Designing a minibinder for ribosome-binding factor A

The target is ribosome-binding factor A from candidate phyla bacteria. Every structure and binding outcome here comes from computation, not experiment.

Target sequence: MATNRIKQINALLQSQLSRLLLKELDFKEGIIATVIKVDTTKDLSICRVFLSVMPEKETRETLKFLRRNVVSLQMALNKKVFLRKTPKLVFLPYQETEEIRVEKLLEEL

Starting design: DDDDDDDDDDDDDKLAFAVNSALTIFFIANKNGGKLSPELLKELQEVGQDMQKLVKSKDEDDFDALEKKFKKMSNPELAKLFRKVQKVLKKAMQ

A model of the two together, with the target as the first chain:
Amino acid sequence: MATNRIKQINALLQSQLSRLLLKELDFKEGIIATVIKVDTTKDLSICRVFLSVMPEKETRETLKFLRRNVVSLQMALNKKVFLRKTPKLVFLPYQETEEIRVEKLLEEL
Amino acid sequence: DDDDDDDDDDDDDKLAFAVNSALTIFFIANKNGGKLSPELLKELQEVGQDMQKLVKSKDEDDFDALEKKFKKMSNPELAKLFRKVQKVLKKAMQ
């Protein structure tokens, strides 16, 4: 039950962060930033947001841009989610070591 | 009845989610293939940027232009992906 709750919270946060990044921020021309997954601690203190950036060489600059805007994203997230405690956002580059199943993503579309 | 300005957030959420899911699949295709042609990679980047703009504009002309780009993409393995993405985006625009 606790594991299912964190999975539900991660799904909620990923959905809302995906919207917020696309709607609230103006990325530099030619940059695509995508939320690949989120990982929220069980105590809800931290939400790690794993991003991919195309082109890949722009990853560091894009992460810096997100971090400079984190307070505004945090406030917008607080308005959208009704959690007891809204976790602090930490933006990280997605590491290829994790398995992502394209076929499952296509089925969920 | 349901087209009031206050309902824009629900439509925005659906469109933004659909766009992020499509972009995630494009990222995975680029990483898993590892050797996408430069032309195909450029097309994915252009379509991805167009989808990002669509989330903000919600303009039917922008959607129509994007839809035409999907139909002209020639890679057969990506054609199934693009058709599914196109279907999801069309539903989200309604």
């Amino acid at each position: 039950m606790a594991t299912n709750r964190i999975k539900q919270i991660n799904a909620l946060l990923q959905s809302q962060l995906s919207r917020l990044l696309l709607k609230e921020l103006d990325f530099k021309e030619g940059i695509i930033a995508t939320v690949i997954k989120v990982d929220t601690t069980k105590d809800l203190s931290i939400c790690r947001v794993f991003l991919s950036v195309m082109p890949e060489k722009e990853t560091r600059e894009t992460l810096k841009f997100l971090r400079r805007n984190v307070v505004s994203l945090q406030m917008a997230l607080n308005k959208k989610v009704f959690l007891r405690k809204t976790p602090k956002l930490v933006f990280l580059p997605y590491q290829e070591t994790e398995e992502i199943r394209v076929e499952k993503l296509l089925e969920e579309l | 009845d349901d087209d009031d300005d206050d309902d824009d957030d629900d439509d925005d959420d659906k469109l933004a989610f659909a766009v992020n899911s499509a972009l995630t699949i494009f990222f995975i295709a680029n990483k898993n293939g590892g050797k996408l042609s430069p032309e195909l990679l450029k097309e994915l980047q252009e379509v991805g940027q167009d989808m990002q703009k669509l989330v903000k504009s919600k303009d039917e002309d922008d959607f129509d232009a994007l839809e035409k780009k999907f139909k002209k993409m020639s890679n057969p393995e990506l054609a199934k992906l693009f058709r599914k993405v196109q279907k999801v985006l069309k539903k989200a625009m309604q």

The binder's first helix runs across the target. Its D9, D12 and D13 form salt bridges with a basic patch (target R19, K23 and K80), its N20 hydrogen-bonds to target S18 and the V35 backbone, and its L23, T24 and F27 rest on the target's strands. The second helix meets the target from L22 to I32, and the fourth lies against target L106 and L109. Each trial makes replacements in the best binder so far, the parent sequence.

Trial 1. Introduced into the binder, V to T at position 55 and K to Y at position 84 compromise predicted affinity. In the parent sequence, V55 contacts target L22, and K84 hydrogen-bonds to the target L106 backbone. Threonine adds polarity beside a leucine and tyrosine may forfeit that bond, but the variant cannot be placed reliably.

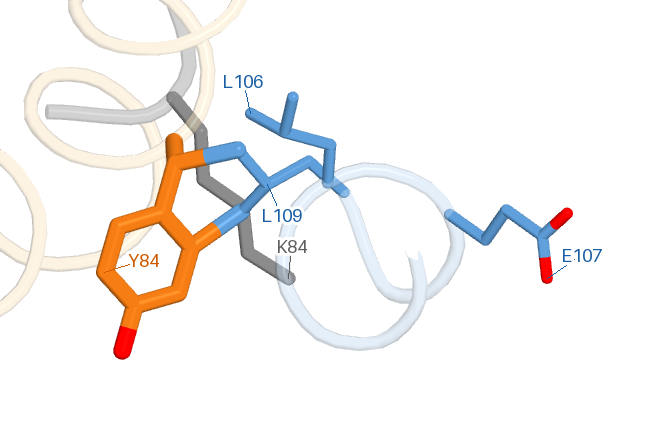
K to Y at position 84 near target L106, E107 and L109, with the old side chain gray, the new one orange and target residues blue. Only one of the repeated predictions is pictured each time, with dashes for its possible hydrogen bonds; the text goes by what most predictions agree on, which may be fewer bonds.

Trial 2. A to L at position 16, I to L at 25, N to F at 30 and K to R at 84 make the binder inferior to the parent sequence in predicted binding. Binder A16 sits against target R19, and I25 against target V102 and L105. Larger or reshaped side chains may fit poorly there, though the new arrangement is uncertain.

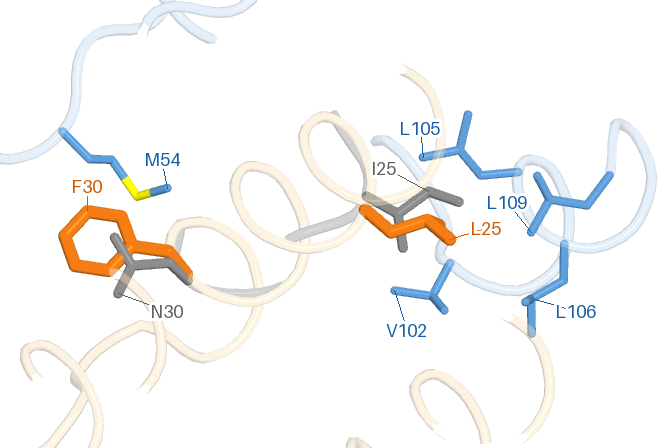
I to L at position 25 and N to F at 30, with target M54, V102, L105 and L106.

Trial 3. D to W at position 12 and A to Q at 16 appear to impair modelled binding. No dependable complex emerges, but tryptophan cannot keep the salt bridge from D12 to target K23, and glutamine may crowd target R19.

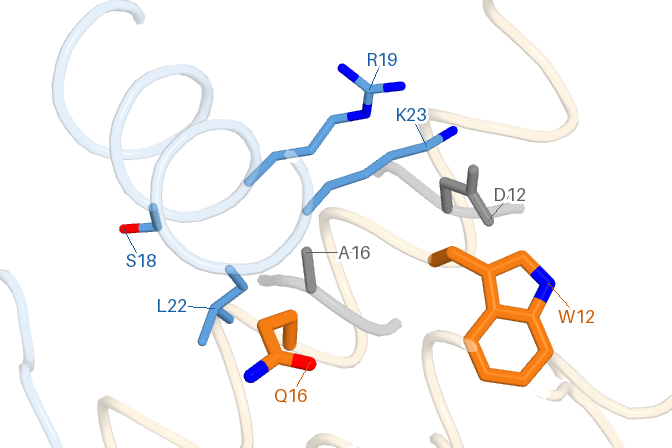
D to W at position 12 and A to Q at 16, overlaid on the earlier pose near target R19 and K23.

Trial 4. With K to N at position 84 and V to M at 88, predicted affinity is conserved. N84 loses the backbone bond and only grazes target L106, while M88 covers target L109 as valine did. The lysine's bond therefore seems dispensable here. The parent sequence stays.

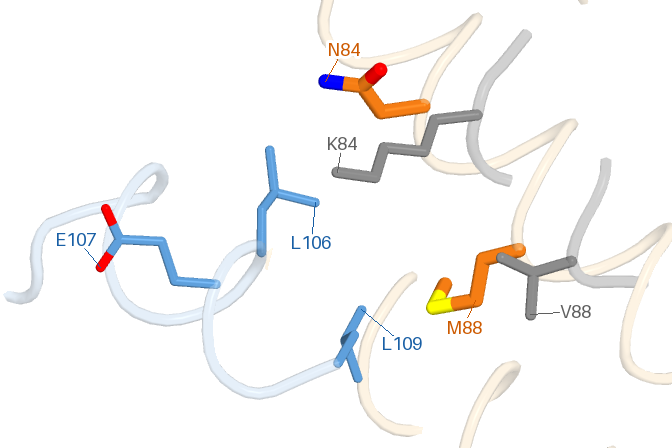
K to N at position 84 and V to M at 88, beside target L106, E107 and L109.

Trial 5. Q to R at position 52 and K to H at 84 are expected to make an inferior binder. Binder Q52 lies against target L22 and I32 and hydrogen-bonds to the I31 backbone. Arginine may be too long for this niche, but without a trustworthy pose that remains a guess.

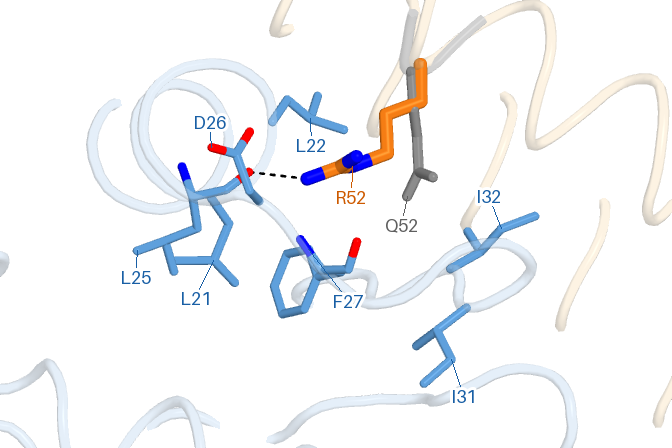
Q to R at position 52, with target L22, L25, I31 and I32.

Trial 6. D to E at position 12, L to I at 23, N to Q at 30 and L to E at 81 appear to weaken computed binding. Binder L23 rests on target I32 and T34, and L81 on target L106. A charge at the latter hydrophobic contact is a plausible cost, although the variant's placement is unresolved.

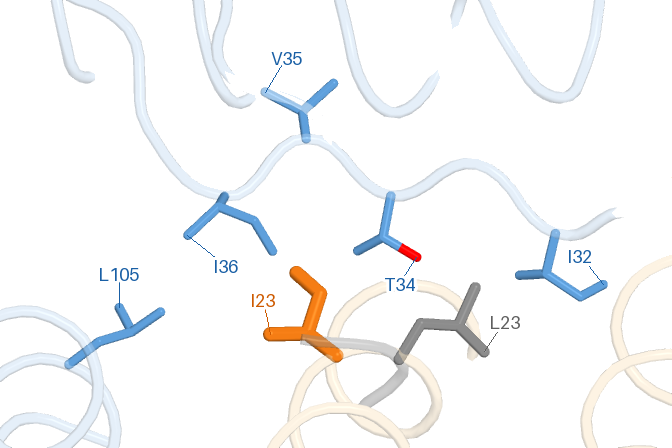
L to I at position 23, near target I32, T34, V35 and I36.

Trial 7. Introduced together, S to T at position 21 and F to H at 27 improve predicted affinity. Serine only brushed target L109, whereas threonine, with its extra methyl, packs against L105 and L109. Binder H27 gives up target Y94, keeps I36 and S52, and adds hydrogen bonds to S52 and E96, suggesting that a polar ring suits this partly polar site. Both replacements are kept.

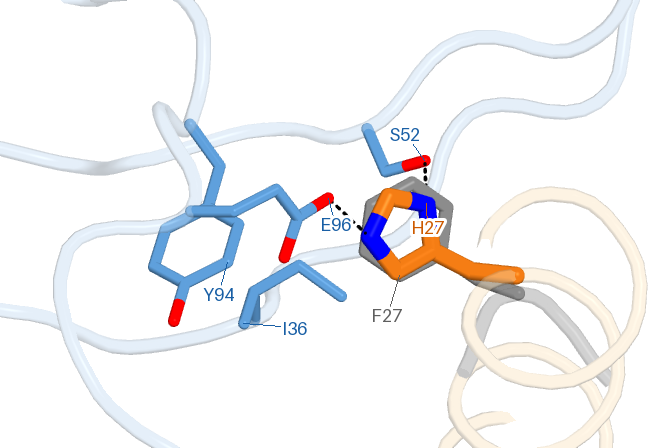
F to H at position 27, among target I36, S52, Y94 and E96.

Trial 8. D to L at position 12 and Q to N at 52 leave the binder far inferior to the parent sequence in predicted binding. Leucine cannot form the salt bridge to target K23, and the shorter asparagine may fall short of the backbone at target I31 and A33. No reliable structure is available to check this.

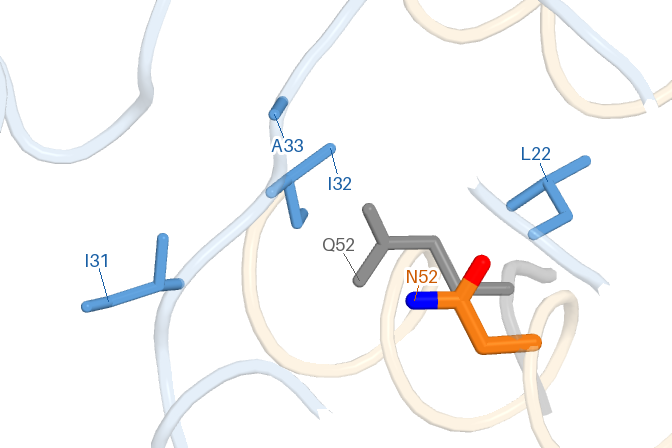
Q to N at position 52, with target L22, I31, I32 and A33.

Trial 9. D to L at position 13 and Q to H at 45 appear to improve modelled binding greatly. L13 trades a salt bridge with target R19 for packing along S15, Q16 and R19. Where glutamine skimmed the surface, H45 hydrogen-bonds to the target G30 backbone and settles against I32 and M54. Closer packing at either site could explain the gain, and both replacements carry forward.

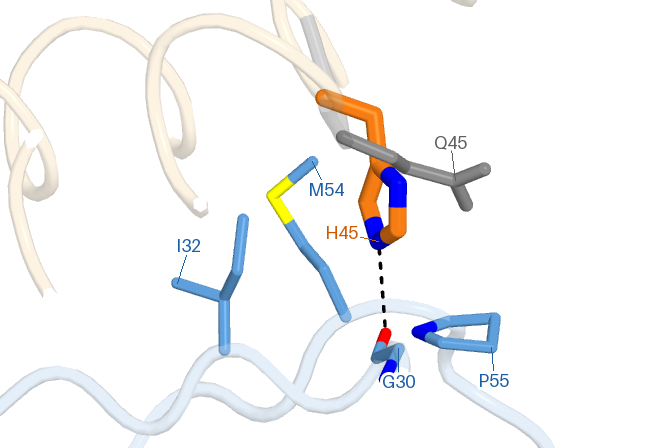
Q to H at position 45, beside target G30, I32, M54 and P55.

Trial 10. D to E at position 9 and I to F at 28 give a predicted affinity that is conserved. E9 exchanges the salt bridge with target K80 for a hydrogen bond to Q16. F28 keeps target I100, leaves V102 and reaches I36 and Y94. Gains and losses may cancel, and the parent sequence is unchanged.

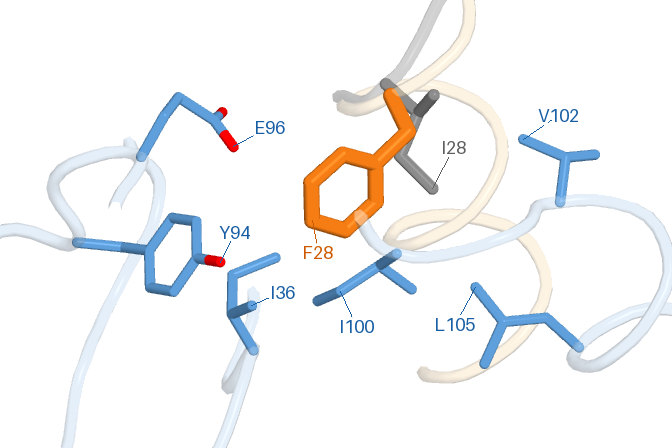
I to F at position 28, with target I36, Y94, I100 and V102.

Trial 11. D to E at position 9, F to T at 17, I to F at 28 and Q to L at 49 are predicted to make a superior binder. This time E9 keeps target K80, and F28 also reaches target L105. T17 loses phenylalanine's contacts with target E108 and L109, while L49 stays against target G30 and I32 without glutamine's hydrogen bond. Only positions 17 and 49 distinguish this from trial 10, yet their own contacts do not explain the gain. All four replacements are adopted.

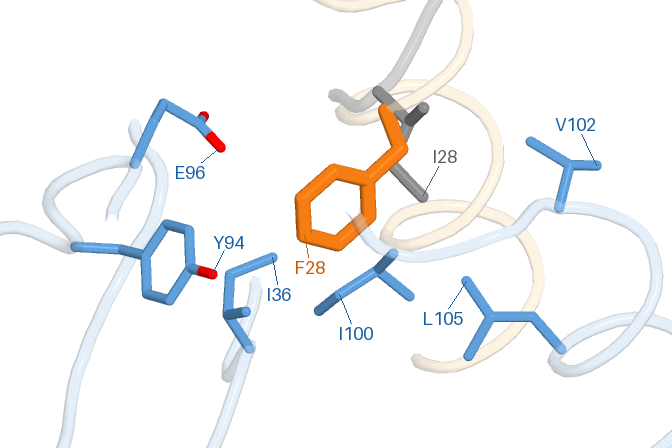
I to F at position 28, with target I36, Y94, I100 and L105.

Trial 12. D to N at position 1, N to H at 32, G to A at 48 and K to R at 56 appear to strengthen computed binding. The first three make little or no target contact. R56 keeps lysine's salt bridge to target D26 and backbone bonds to K23 and L25, and adds one to L22. Its branched, donor-rich tip plausibly suits these carbonyls, though it is not tested alone. Binder Q52 meanwhile shifts its backbone bond from target I31 to L22. This variant becomes the parent sequence.

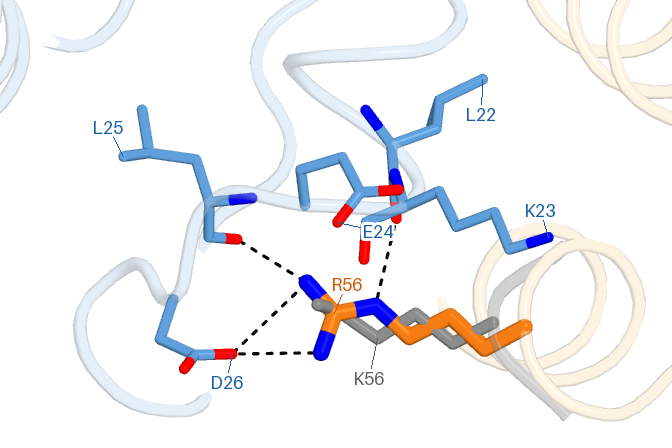
K to R at position 56, alongside target L22 through D26.

Trial 13. With D to S at position 5 and K to A at 42, predicted affinity is about the same. Neither position engages the target steadily, before or after, which probably explains the result. Neither replacement is kept.

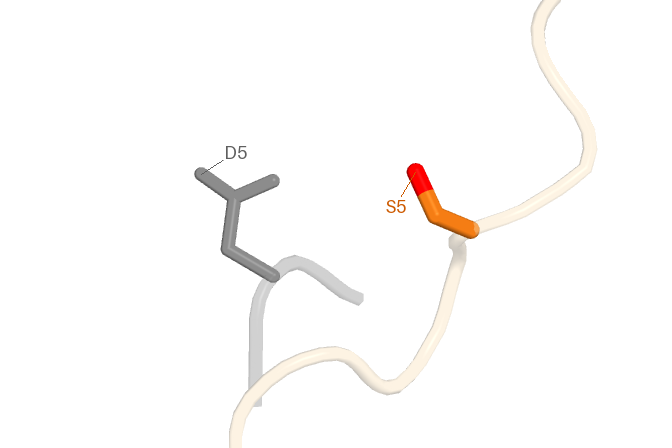
D to S at position 5, with the old binder overlaid on the new pose and no target residue close enough to draw.

Trial 14. L to K at position 13, A to M at 48, R to K at 56 and V to I at 85 are expected to make a far inferior binder. K13 loses leucine's packing on target S15, Q16 and R19, K56 loses the bond to target L22, and I85 lacks steady contact. M48 gains packing against target I32 and M54, apparently without compensating.

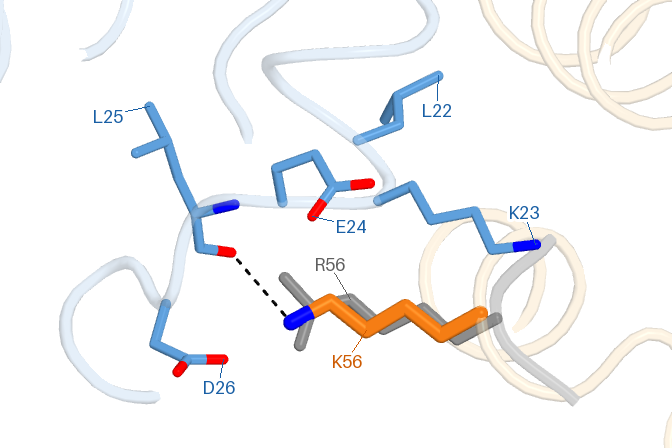
R to K at position 56, alongside target L22 through D26.

Trial 15. N to S at position 20, F to Y at 28, H to M at 45 and K to R at 80 appear to impair modelled binding severely. S20 keeps target S18 but loses V35. Y28 hydrogen-bonds to target Y94 yet leaves I36, I100 and L105, perhaps because its hydroxyl suits that hydrophobic patch poorly. M45 lacks the bond to target G30, and R80 loses contact with target L106. Any of these losses could contribute.

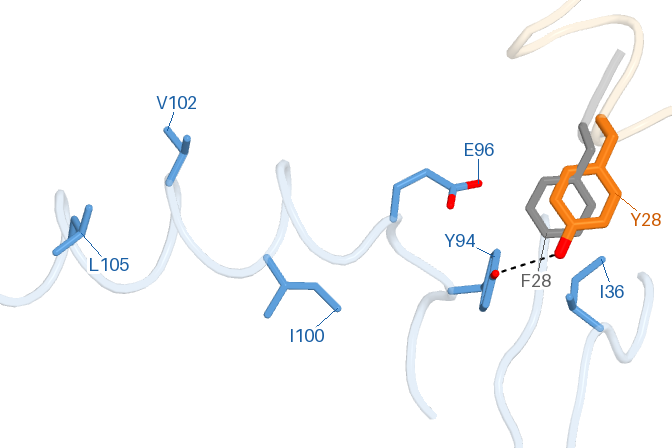
F to Y at position 28, among target I36, Y94, I100 and L105.

Trial 16. Introduced into the binder, E to V at position 9, K to I at 31, H to R at 45 and L to F at 49 greatly compromise predicted affinity. V9 and I31 remove salt bridges to target K80 and E56, respectively. R45 loses the target G30 backbone bond, and F49 only grazes target G30 and I32. Lost charge pairing and a looser fit probably combine.

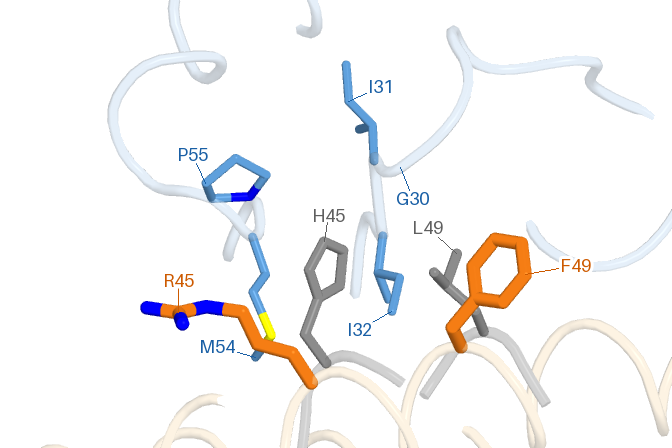
H to R at position 45 and L to F at 49, near target G30, I32, M54 and P55.

The best design comes from trial 12 and retains the replacements of trials 7, 9 and 11. Its interface is confidently modelled, and it is predicted to bind far better than the start.

Final design: NDDDDDDDEDDDLKLATAVNTALTIFHFANKHGGKLSPELLKELHEVALDMQKLVRSKDEDDFDALEKKFKKMSNPELAKLFRKVQKVLKKAMQ

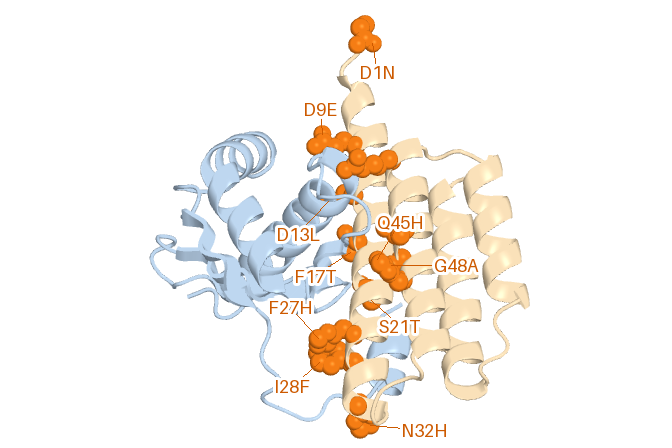
The whole final complex, with the target pale blue, the binder pale orange and side chains that differ from the start as orange spheres.

The predictions favor a hydrophobic center: binder L23 on target I32 and T34, F28 among target I36, Y94, I100 and L105, and T21, I25, L81 and V88 along the target's C-terminal leucines. Leucine also suits binder position 13, against target S15, Q16 and R19. Hydrogen bonds come from binder H27, facing target S52 and E96, and from binder N20, H45, Q52 and R56, which reach the target backbone. Acids at binder positions 9 and 12 match target K80 and K23, while bases at 31 and 56 match target E56 and D26.

The predictions disfavor variants that remove those charges, shorten the amides at binder positions 20 and 52, replace H45, enlarge A16, or add polarity at 28, 55 or 81. Because the replacements come in groups, each single-position preference remains an inference.